# Side-chain substitutions in a minibinder against NusG

The target is the transcription termination/antitermination protein NusG: MEDNNLVSFDQGWFVIQTYAGYERKVKEDLLERAELYNMADKILRVEIPTETIRTEVNGKMKEVEENLFPGYVLVEMNMTDEAWFIVRNTPNVTGFVGSHGNRSKPTPLFEQEIQDILVGMGKVVREIDFDVFVGKRVRIVDGAFSGFEAPITEINGDKLTLTVDMFGRATPVELDMHQIEDIQA

The starting binder has 65 residues: MTLEEIFGKQLAAAFIQMEEEKEEVIEKYKDSDKDVLERELRNVEFAYHLRKFRLKMAYKEAEAQ

Predicted structure:
């Protein structure tokens, strides 16, 4: 008898393969099954890797989402036998990525891999040592506007929009979290 | 060489690497259960898609500078 038990309380991001075009249905079904089987505390998030593209339609700017990994869905979950079984047996799931050899249970994405994907989706979890909020003045430390101090006027994921005063003109500048620093005495 | 030409060469190299890794997996697991072979091939295919994604992100970052 082969032991396929995973360590309880191992939370991580796992990749499942689906039939192409079924990613949204799998996401909906997975979340529904998590509720049905009282596993919402084990199957936490389901994400379809997309990027948002700003495009012009009929003279208006619209945001359109495109799938980065057709046929793949990401699941943040605790890899228990029950959670594994529920996910694997969801309709249109063809299997987990990361199972090796004669073992059927997967390993999670490495931390860098999931961070790269989340950054690409605009869902960045970054560690900073100071609060960032709209209205806060910060110093720009990288790029063409290095040395300027300006208020944050918009926050969208890992992108910040600052309004830099250039010779009396308010100029919007889009930056990343790593391009600013706290103005502290 | 242009940024687009560099990116295209990197994509081609990633595809070739994926095909070579598939050949290695097929040979290594040729006497294994079909389920085992399928799992290992899925792993190779996803690694390729992740590498492509990372190349795309690096290209976008370089293009914006």
């Amino acid at each position: 008898m082969e032991d396929n038990n995973l360590v309880s309380f191992d939370q991580g991001w796992f990749v499942i393969q689906t039939y192409a075009g079924y990613e949204r249905k799998v996401k909906e079904d997975l979340l529904e099954r998590a509720e049905l089987y009282n596993m919402a505390d084990k199957i936490l998030r389901v994400e379809i890797p997309t990027e948002t593209i700003r495009t012009e339609v009929n003279g208006k700017m619209k945001e359109v989402e495109e799938n980065l990994f057709p046929g793949y869905v990401l699941v943040e979950m605790n890899m228990t036998d029950e959670a594994w079984f529920i996910v694997r047996n969801t309709p249109n799931v063809t299997g987990f990525v990361g199972s090796h050899g004669n073992r059927s249970k997967p390993t999670p994405l490495f931390e860098q891999e999931i961070q790269d994907i989340l950054v690409g989706m605009g869902k960045v979890v970054r560690e900073i040592d100071f609060d960032v909020f709209v209205g806060k003045r910060v110093r720009i430390v990288d790029g063409a506007f290095s040395g300027f101090e300006a208020p944050i006027t918009e926050i969208n994921g890992d992108k910040l929009t600052l309004t830099v005063d250039m010779f009396g003109r308010a100029t919007p500048v889009e930056l990343d979290m790593h391009q600013i620093e706290d103005i502290q005495a | 060489m242009t940024l687009e030409e560099i990116f295209g060469k990197q994509l081609a190299a990633a595809f070739i690497q994926m095909e070579e890794e598939k050949e290695e997996v097929i040979e290594k697991y040729k006497d294994s259960d079909k389920d085992v072979l399928e799992r290992e091939l899925r792993n190779v295919e996803f690694a390729y898609h992740l590498r492509k994604f990372r190349l795309k992100m690096a290209y976008k970052e370089a293009e914006a500078q």

In the starting complex, the binder's second helix lies across three areas of NusG. Its early turns meet the target loop from Gly98 to Gly101. Its middle covers a largely nonpolar patch that includes target Val15, Leu68, Phe69, Tyr72, Val97, Leu109 and Ile117. Its later turns reach target Glu51, Asp116 and Gly120.

Nothing here has been tested in an assay: all structures and effects on binding are model predictions. Each variant is made from, and compared with, the current lead, which at first is the starting binder.

## The second helix, from nonpolar patch to target loop

Problem: Binder Phe53 sits in the later half of the second helix. What does F53S do?

Solution: F53S is predicted to destabilize the complex greatly. The phenyl ring rests against target Leu68, Phe69, Asp116 and Ile117, whereas the serine variant has no reliable binding position. A small polar side chain probably leaves this surface uncovered. The current lead keeps Phe53.

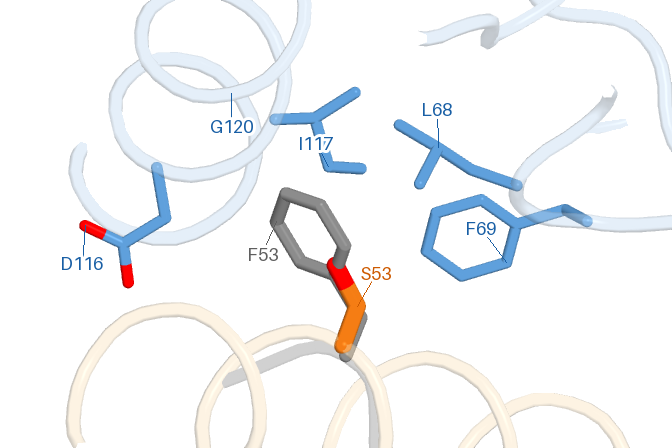
F53S on the earlier pose near target Leu68, Phe69, Asp116 and Ile117, with the old side chain gray, the new one orange and target residues blue. Throughout, dashed lines are the polar contacts of just the one model drawn; the description keeps to bonds found in a majority of the models.

Problem: How does E45L, which trades a charge for a nonpolar group midway along this helix, affect the complex?

Solution: Predicted stability stays about the same with E45L, and the substitution is not kept. Binder Glu45 only grazes target Tyr72, as does leucine, so there is probably little surface to bury. The binder shifts, and its Glu40 stops resting against target His100.

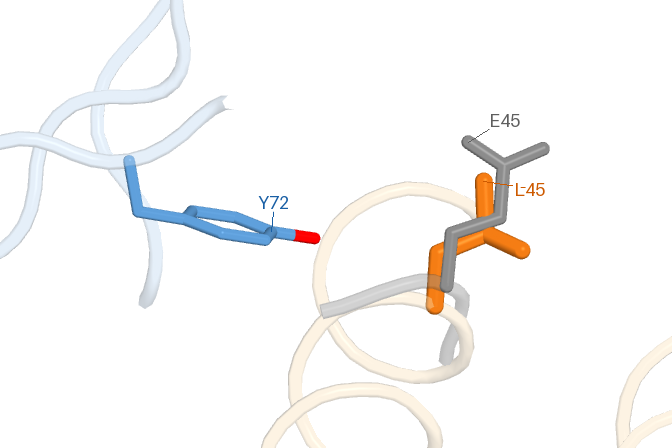
E45L beside target Tyr72, with the old binder laid onto the new pose.

Problem: Binder Glu40 faces the target loop. What follows from reversing its charge with E40K?

Solution: E40K is predicted to destabilize the complex and is set aside. Glutamate lies against target His100 and hydrogen bonds to the backbone of Gly101; with lysine, the binder's placement becomes uncertain. A carboxylate can accept a hydrogen bond from a backbone amide and a lysine side chain cannot, which may explain the loss.

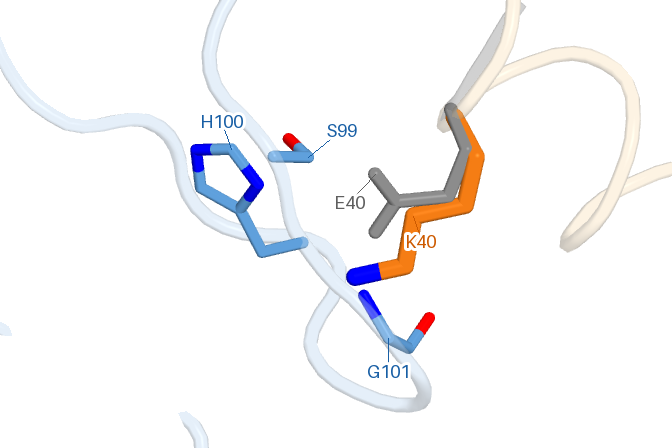
E40K on the earlier pose, with target Ser99, His100 and Gly101.

Problem: F53K puts a long, flexible side chain at binder position 53. How does it compare with the ring?

Solution: A large destabilization is predicted for F53K, so phenylalanine stays. The ring's fit against target Leu68, Phe69 and Ile117 gives way to a complex that cannot be modelled with confidence. Lysine offers several methylene groups, but it lacks a flat face and would probably bring its charge into nonpolar surroundings.

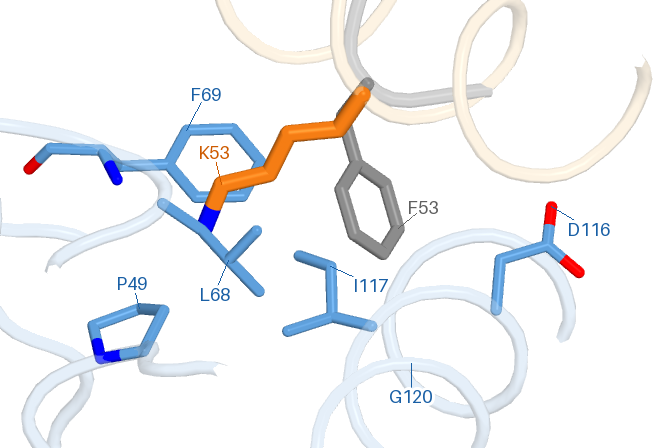
F53K on the earlier pose, among target Pro49, Leu68, Phe69, Asp116 and Ile117.

Problem: Binder Asn43 lies one turn beyond Glu40. What is the effect of N43H?

Solution: N43H is predicted to destabilize the complex, and Asn43 remains. Asparagine hydrogen bonds to target His100 and to the backbone of Gly98 and Ser99, while the histidine variant finds no dependable pose. Histidine can also donate and accept hydrogen bonds, but its bulkier ring probably holds those groups at unsuitable distances.

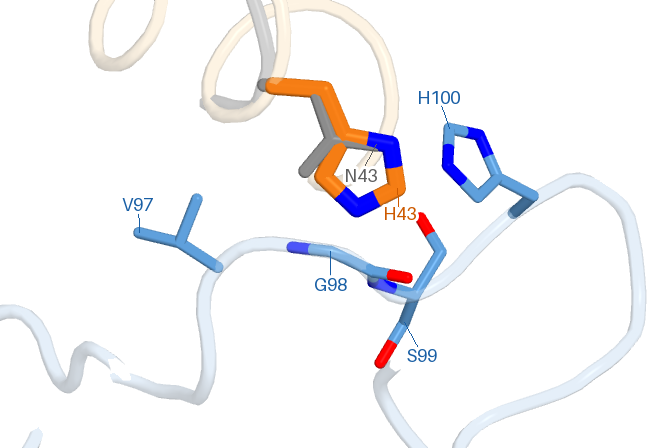
N43H on the earlier pose, beside target Val97 through His100.

## The first helix

Problem: F7Y adds a hydroxyl to a ring near the start of the binder's first helix. Does it matter?

Solution: F7Y is predicted to stabilize the complex, and this variant becomes the current lead. Neither ring touches the target consistently at this stage. The pose shifts and binder Glu40 loses its packing against target His100, so the contacts do not explain the gain.

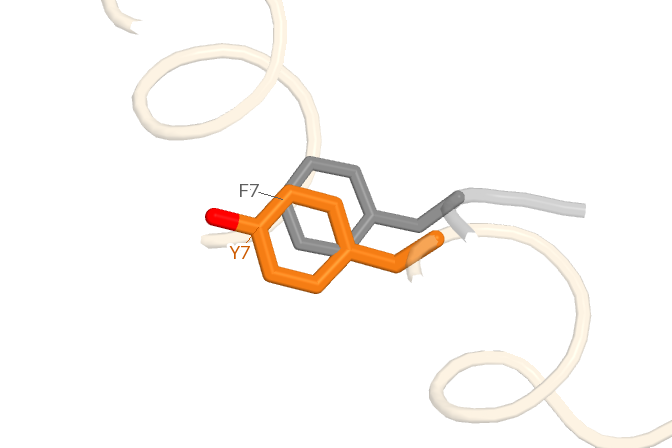
F7Y in close-up, with no target residue near enough to be drawn.

## The nonpolar patch and its flanks

Problem: With Tyr7 in place, what does an acidic side chain do in F53D?

Solution: F53D is predicted to destabilize the complex severely and is dropped. Without the ring that meets target Leu68, Phe69, Asp116 and Ile117, no trustworthy pose emerges. Repulsion from target Asp116 may contribute, but neutral, positive and negative replacements all fare badly, which points to lost nonpolar packing as the shared cause.

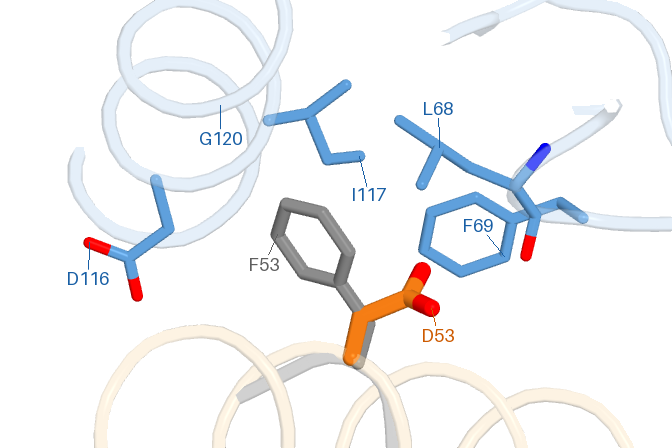
F53D on the earlier pose, with target Leu68, Phe69, Asp116 and Ile117.

Problem: Binder Phe46 sits midway along the second helix. What happens when F46A trims it to a methyl group?

Solution: The complex is predicted to be much less stable with F46A, so Phe46 is retained. Its ring nestles among target Val15, Phe69, Tyr72, Val97 and Leu109, and the alanine variant cannot be placed reliably. A methyl group is presumably too small to fill that space.

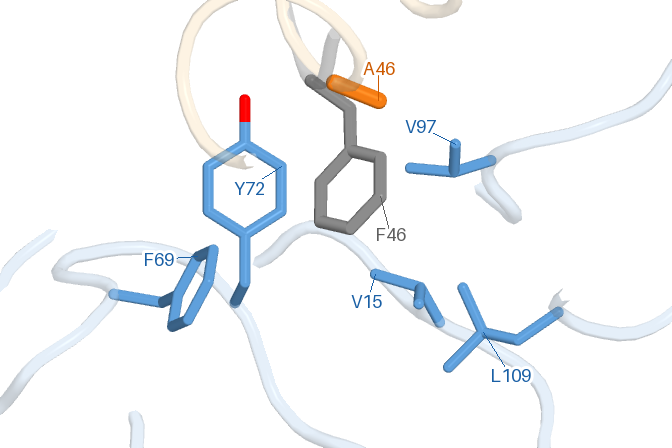
F46A on the earlier pose, among target Val15, Phe69, Tyr72, Val97 and Leu109.

Problem: Binder Met57 lies one turn past Phe53. How does M57H fare?

Solution: M57H is predicted to destabilize the complex and is not carried forward. Methionine just brushes target Gly120, and histidine makes no lasting contact. The binder shifts: its Leu50 leaves target Ile117, and its Arg54 trades a salt bridge with target Asp116 for one with Glu113. The cost may lie in these neighbouring changes.

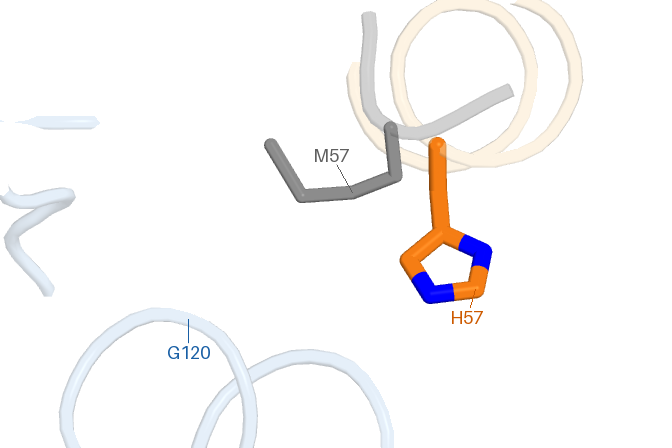
M57H beside target Gly120.

Problem: In the current lead, binder Glu40 no longer rests against target His100. What does E40K do in this setting?

Solution: Here E40K is predicted to destabilize the complex strongly, and glutamate stays. Glu40 still hydrogen bonds to the backbone of target Gly101, and the lysine variant again lacks a well-defined pose. This suggests that the hydrogen bond or the negative charge matters even without the packing.

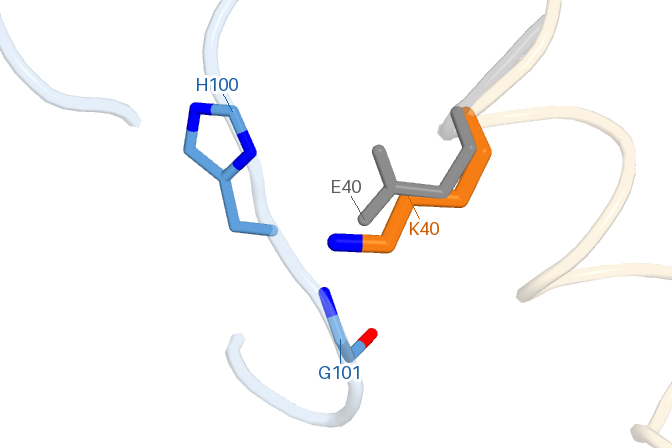
E40K on the earlier pose, next to target His100 and Gly101.

Problem: F46H places a smaller, more polar aromatic ring at binder position 46. What is the result?

Solution: F46H brings a large predicted destabilization and is discarded. Phenylalanine fits among target Val15, Phe69, Tyr72, Val97 and Leu109, whereas histidine leaves the binding position unresolved. Its ring would cover less surface, and removing its nitrogens from water is probably costly in this pocket.

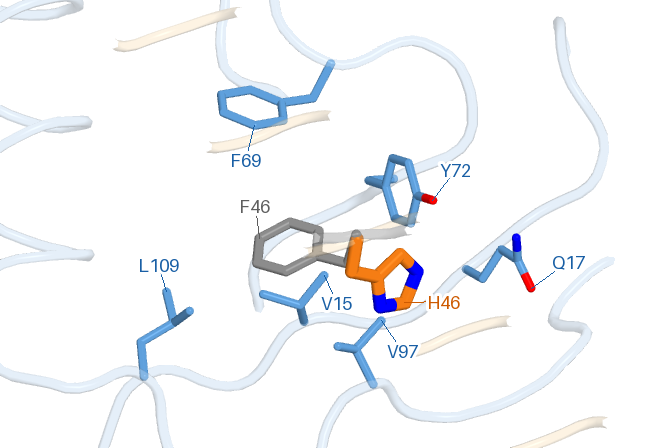
F46H on the earlier pose, with target Val15, Gln17, Phe69, Tyr72, Val97 and Leu109.

Problem: And what of F46Y, which gives the same binder position a hydroxyl-bearing ring?

Solution: F46Y is predicted to leave stability essentially unchanged, so the current lead keeps phenylalanine. Tyrosine still meets target Val15, Phe69, Tyr72 and Val97, though not Leu109. Binder Glu45 gains a hydrogen bond to target Gln17, while binder His49 parts from target Phe69 and binder Lys56 loses its salt bridge to target Glu51. In this setting, the six-membered ring appears to preserve enough packing.

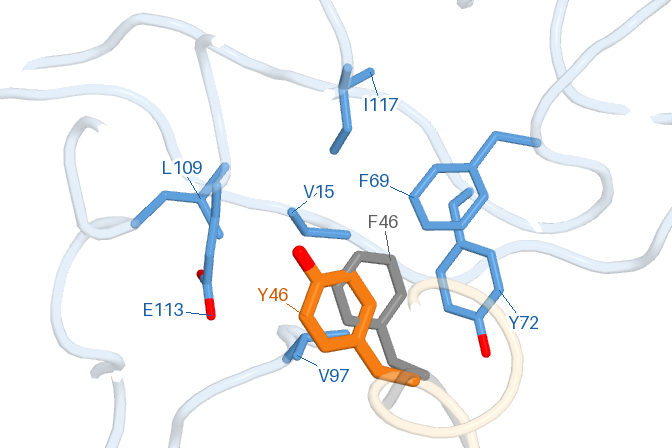
F46Y near target Val15, Phe69, Tyr72, Val97 and Leu109, with the old binder laid onto the new pose.

Problem: What comes of shortening binder Met57 with M57S?

Solution: M57S is predicted to destabilize the complex, and methionine remains. Its light touch on target Gly120 disappears, as does a hydrogen bond from binder Arg39 to the backbone of target Gly101. As with histidine, binder Leu50 leaves target Ile117, and binder Arg54 switches from target Asp116 to Glu113. That two different polar residues share this effect suggests that methionine helps seat this stretch of helix.

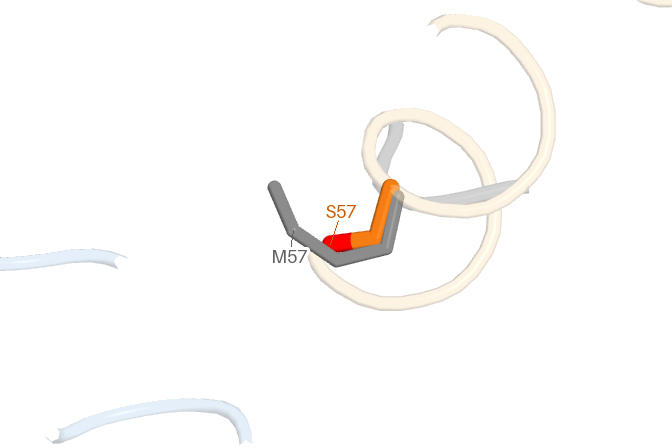
M57S with the old binder laid onto the new pose and no target residue near enough to be drawn.

## Along the second helix

Problem: Binder Arg39 faces the target loop from early in the second helix. What does R39S do?

Solution: R39S is predicted to stabilize the complex and joins F7Y in the current lead. Arginine leans on target Ser99 and hydrogen bonds to the backbone of Gly101. Serine bonds to the backbone of both and sits against target His100 and Gly101. Binder Tyr29 now also meets target His100, and binder Asp35 contacts target Asn102 and hydrogen bonds to its backbone. The shorter side chain probably lets the loop settle closer.

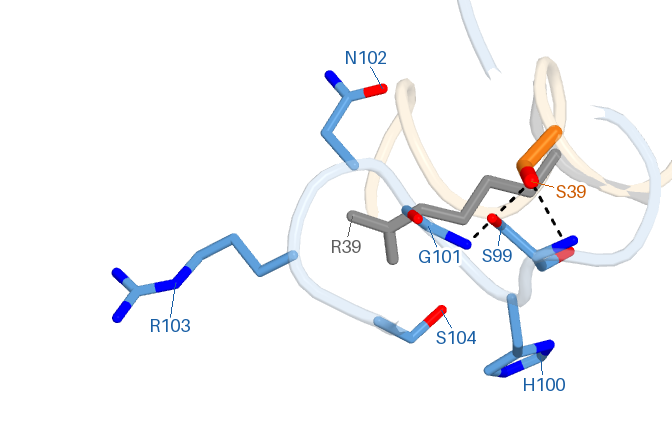
R39S beside target Ser99 through Ser104.

Problem: Binder Lys60 lies near the far end of the helix. How does K60Y change the complex?

Solution: The prediction for K60Y is a more stable complex, making this variant the current lead. Lysine forms a salt bridge with target Glu51. Tyrosine hydrogen bonds to that same residue and also lies against target Val125 and Ile128, so it seems to suit a spot with both polar and nonpolar partners. New contacts elsewhere may help too: binder Leu11, Phe15 and Met57 reach target Phe133, Gly135 and Lys123, respectively. Binder Arg54 loses its packing against target Glu113.

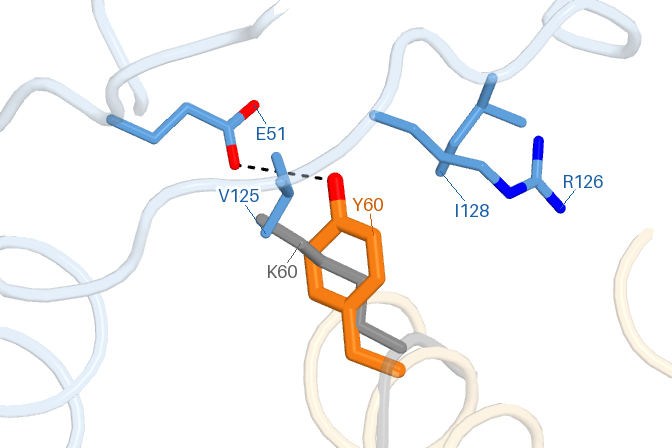
K60Y with target Glu51, Val125, Arg126 and Ile128, the old binder laid onto the new pose.

Problem: What does F46Y do now that the binder carries Ser39 and Tyr60?

Solution: This time F46Y is predicted to destabilize the complex greatly, and Phe46 stays. Tyrosine keeps target Val15, Tyr72, Val97 and Leu109 but loses Phe69, and the binder shifts. Binder Asp35 and Arg42 gain hydrogen bonds to target Asn102, and Asp35 touches target Gly101. However, binder Leu11 and Phe15 come away from target Phe133 and Gly135, and binder Arg42 loses its bond to the backbone of target Phe96. The broader interface may be less able to make room for the hydroxyl without giving up other contacts.

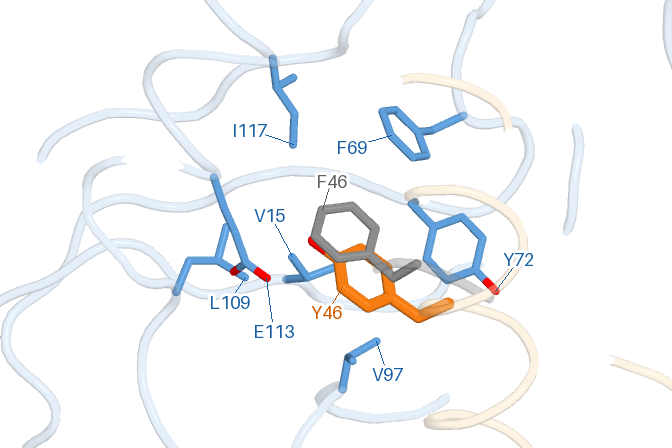
F46Y among target Val15, Phe69, Tyr72, Val97 and Leu109.

## The whole interface

The best design carries F7Y, R39S and K60Y, and its complex is predicted to be far more stable than the starting one: MTLEEIYGKQLAAAFIQMEEEKEEVIEKYKDSDKDVLESELRNVEFAYHLRKFRLKMAYYEAEAQ

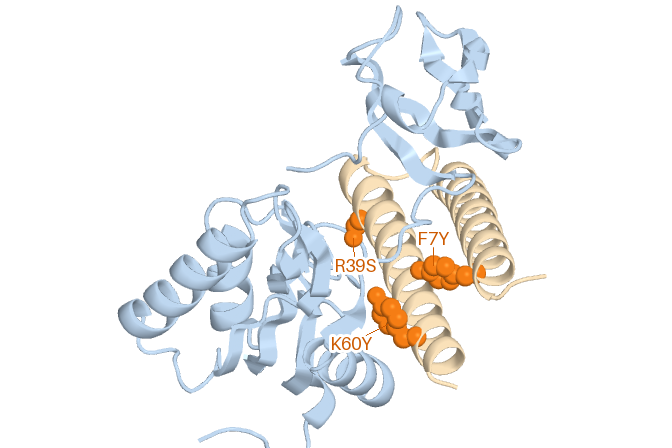
The final complex, with the target pale blue, the binder pale orange and side chains that differ from the start as orange spheres.

Against NusG's nonpolar patch, the predictions favor phenylalanine at binder positions 46 and 53. Alanine and histidine at 46 are strongly disfavored, as are serine, lysine and aspartate at 53. Tyrosine at 46 is a risk, tolerated in one setting and very costly in another.

At the target loop, they favor side chains that hydrogen bond to its backbone: a small serine at binder position 39, glutamate at 40 and asparagine at 43. Lysine at 40 and histidine at 43 both lower predicted stability.

Toward the binder's ends, they favor methionine over histidine or serine at 57, and at 60 a tyrosine that combines a hydrogen bond with nonpolar packing. They also favor tyrosine at 7, which lies against target Phe130 in the confidently modelled final interface, although its predicted benefit appears before that contact does.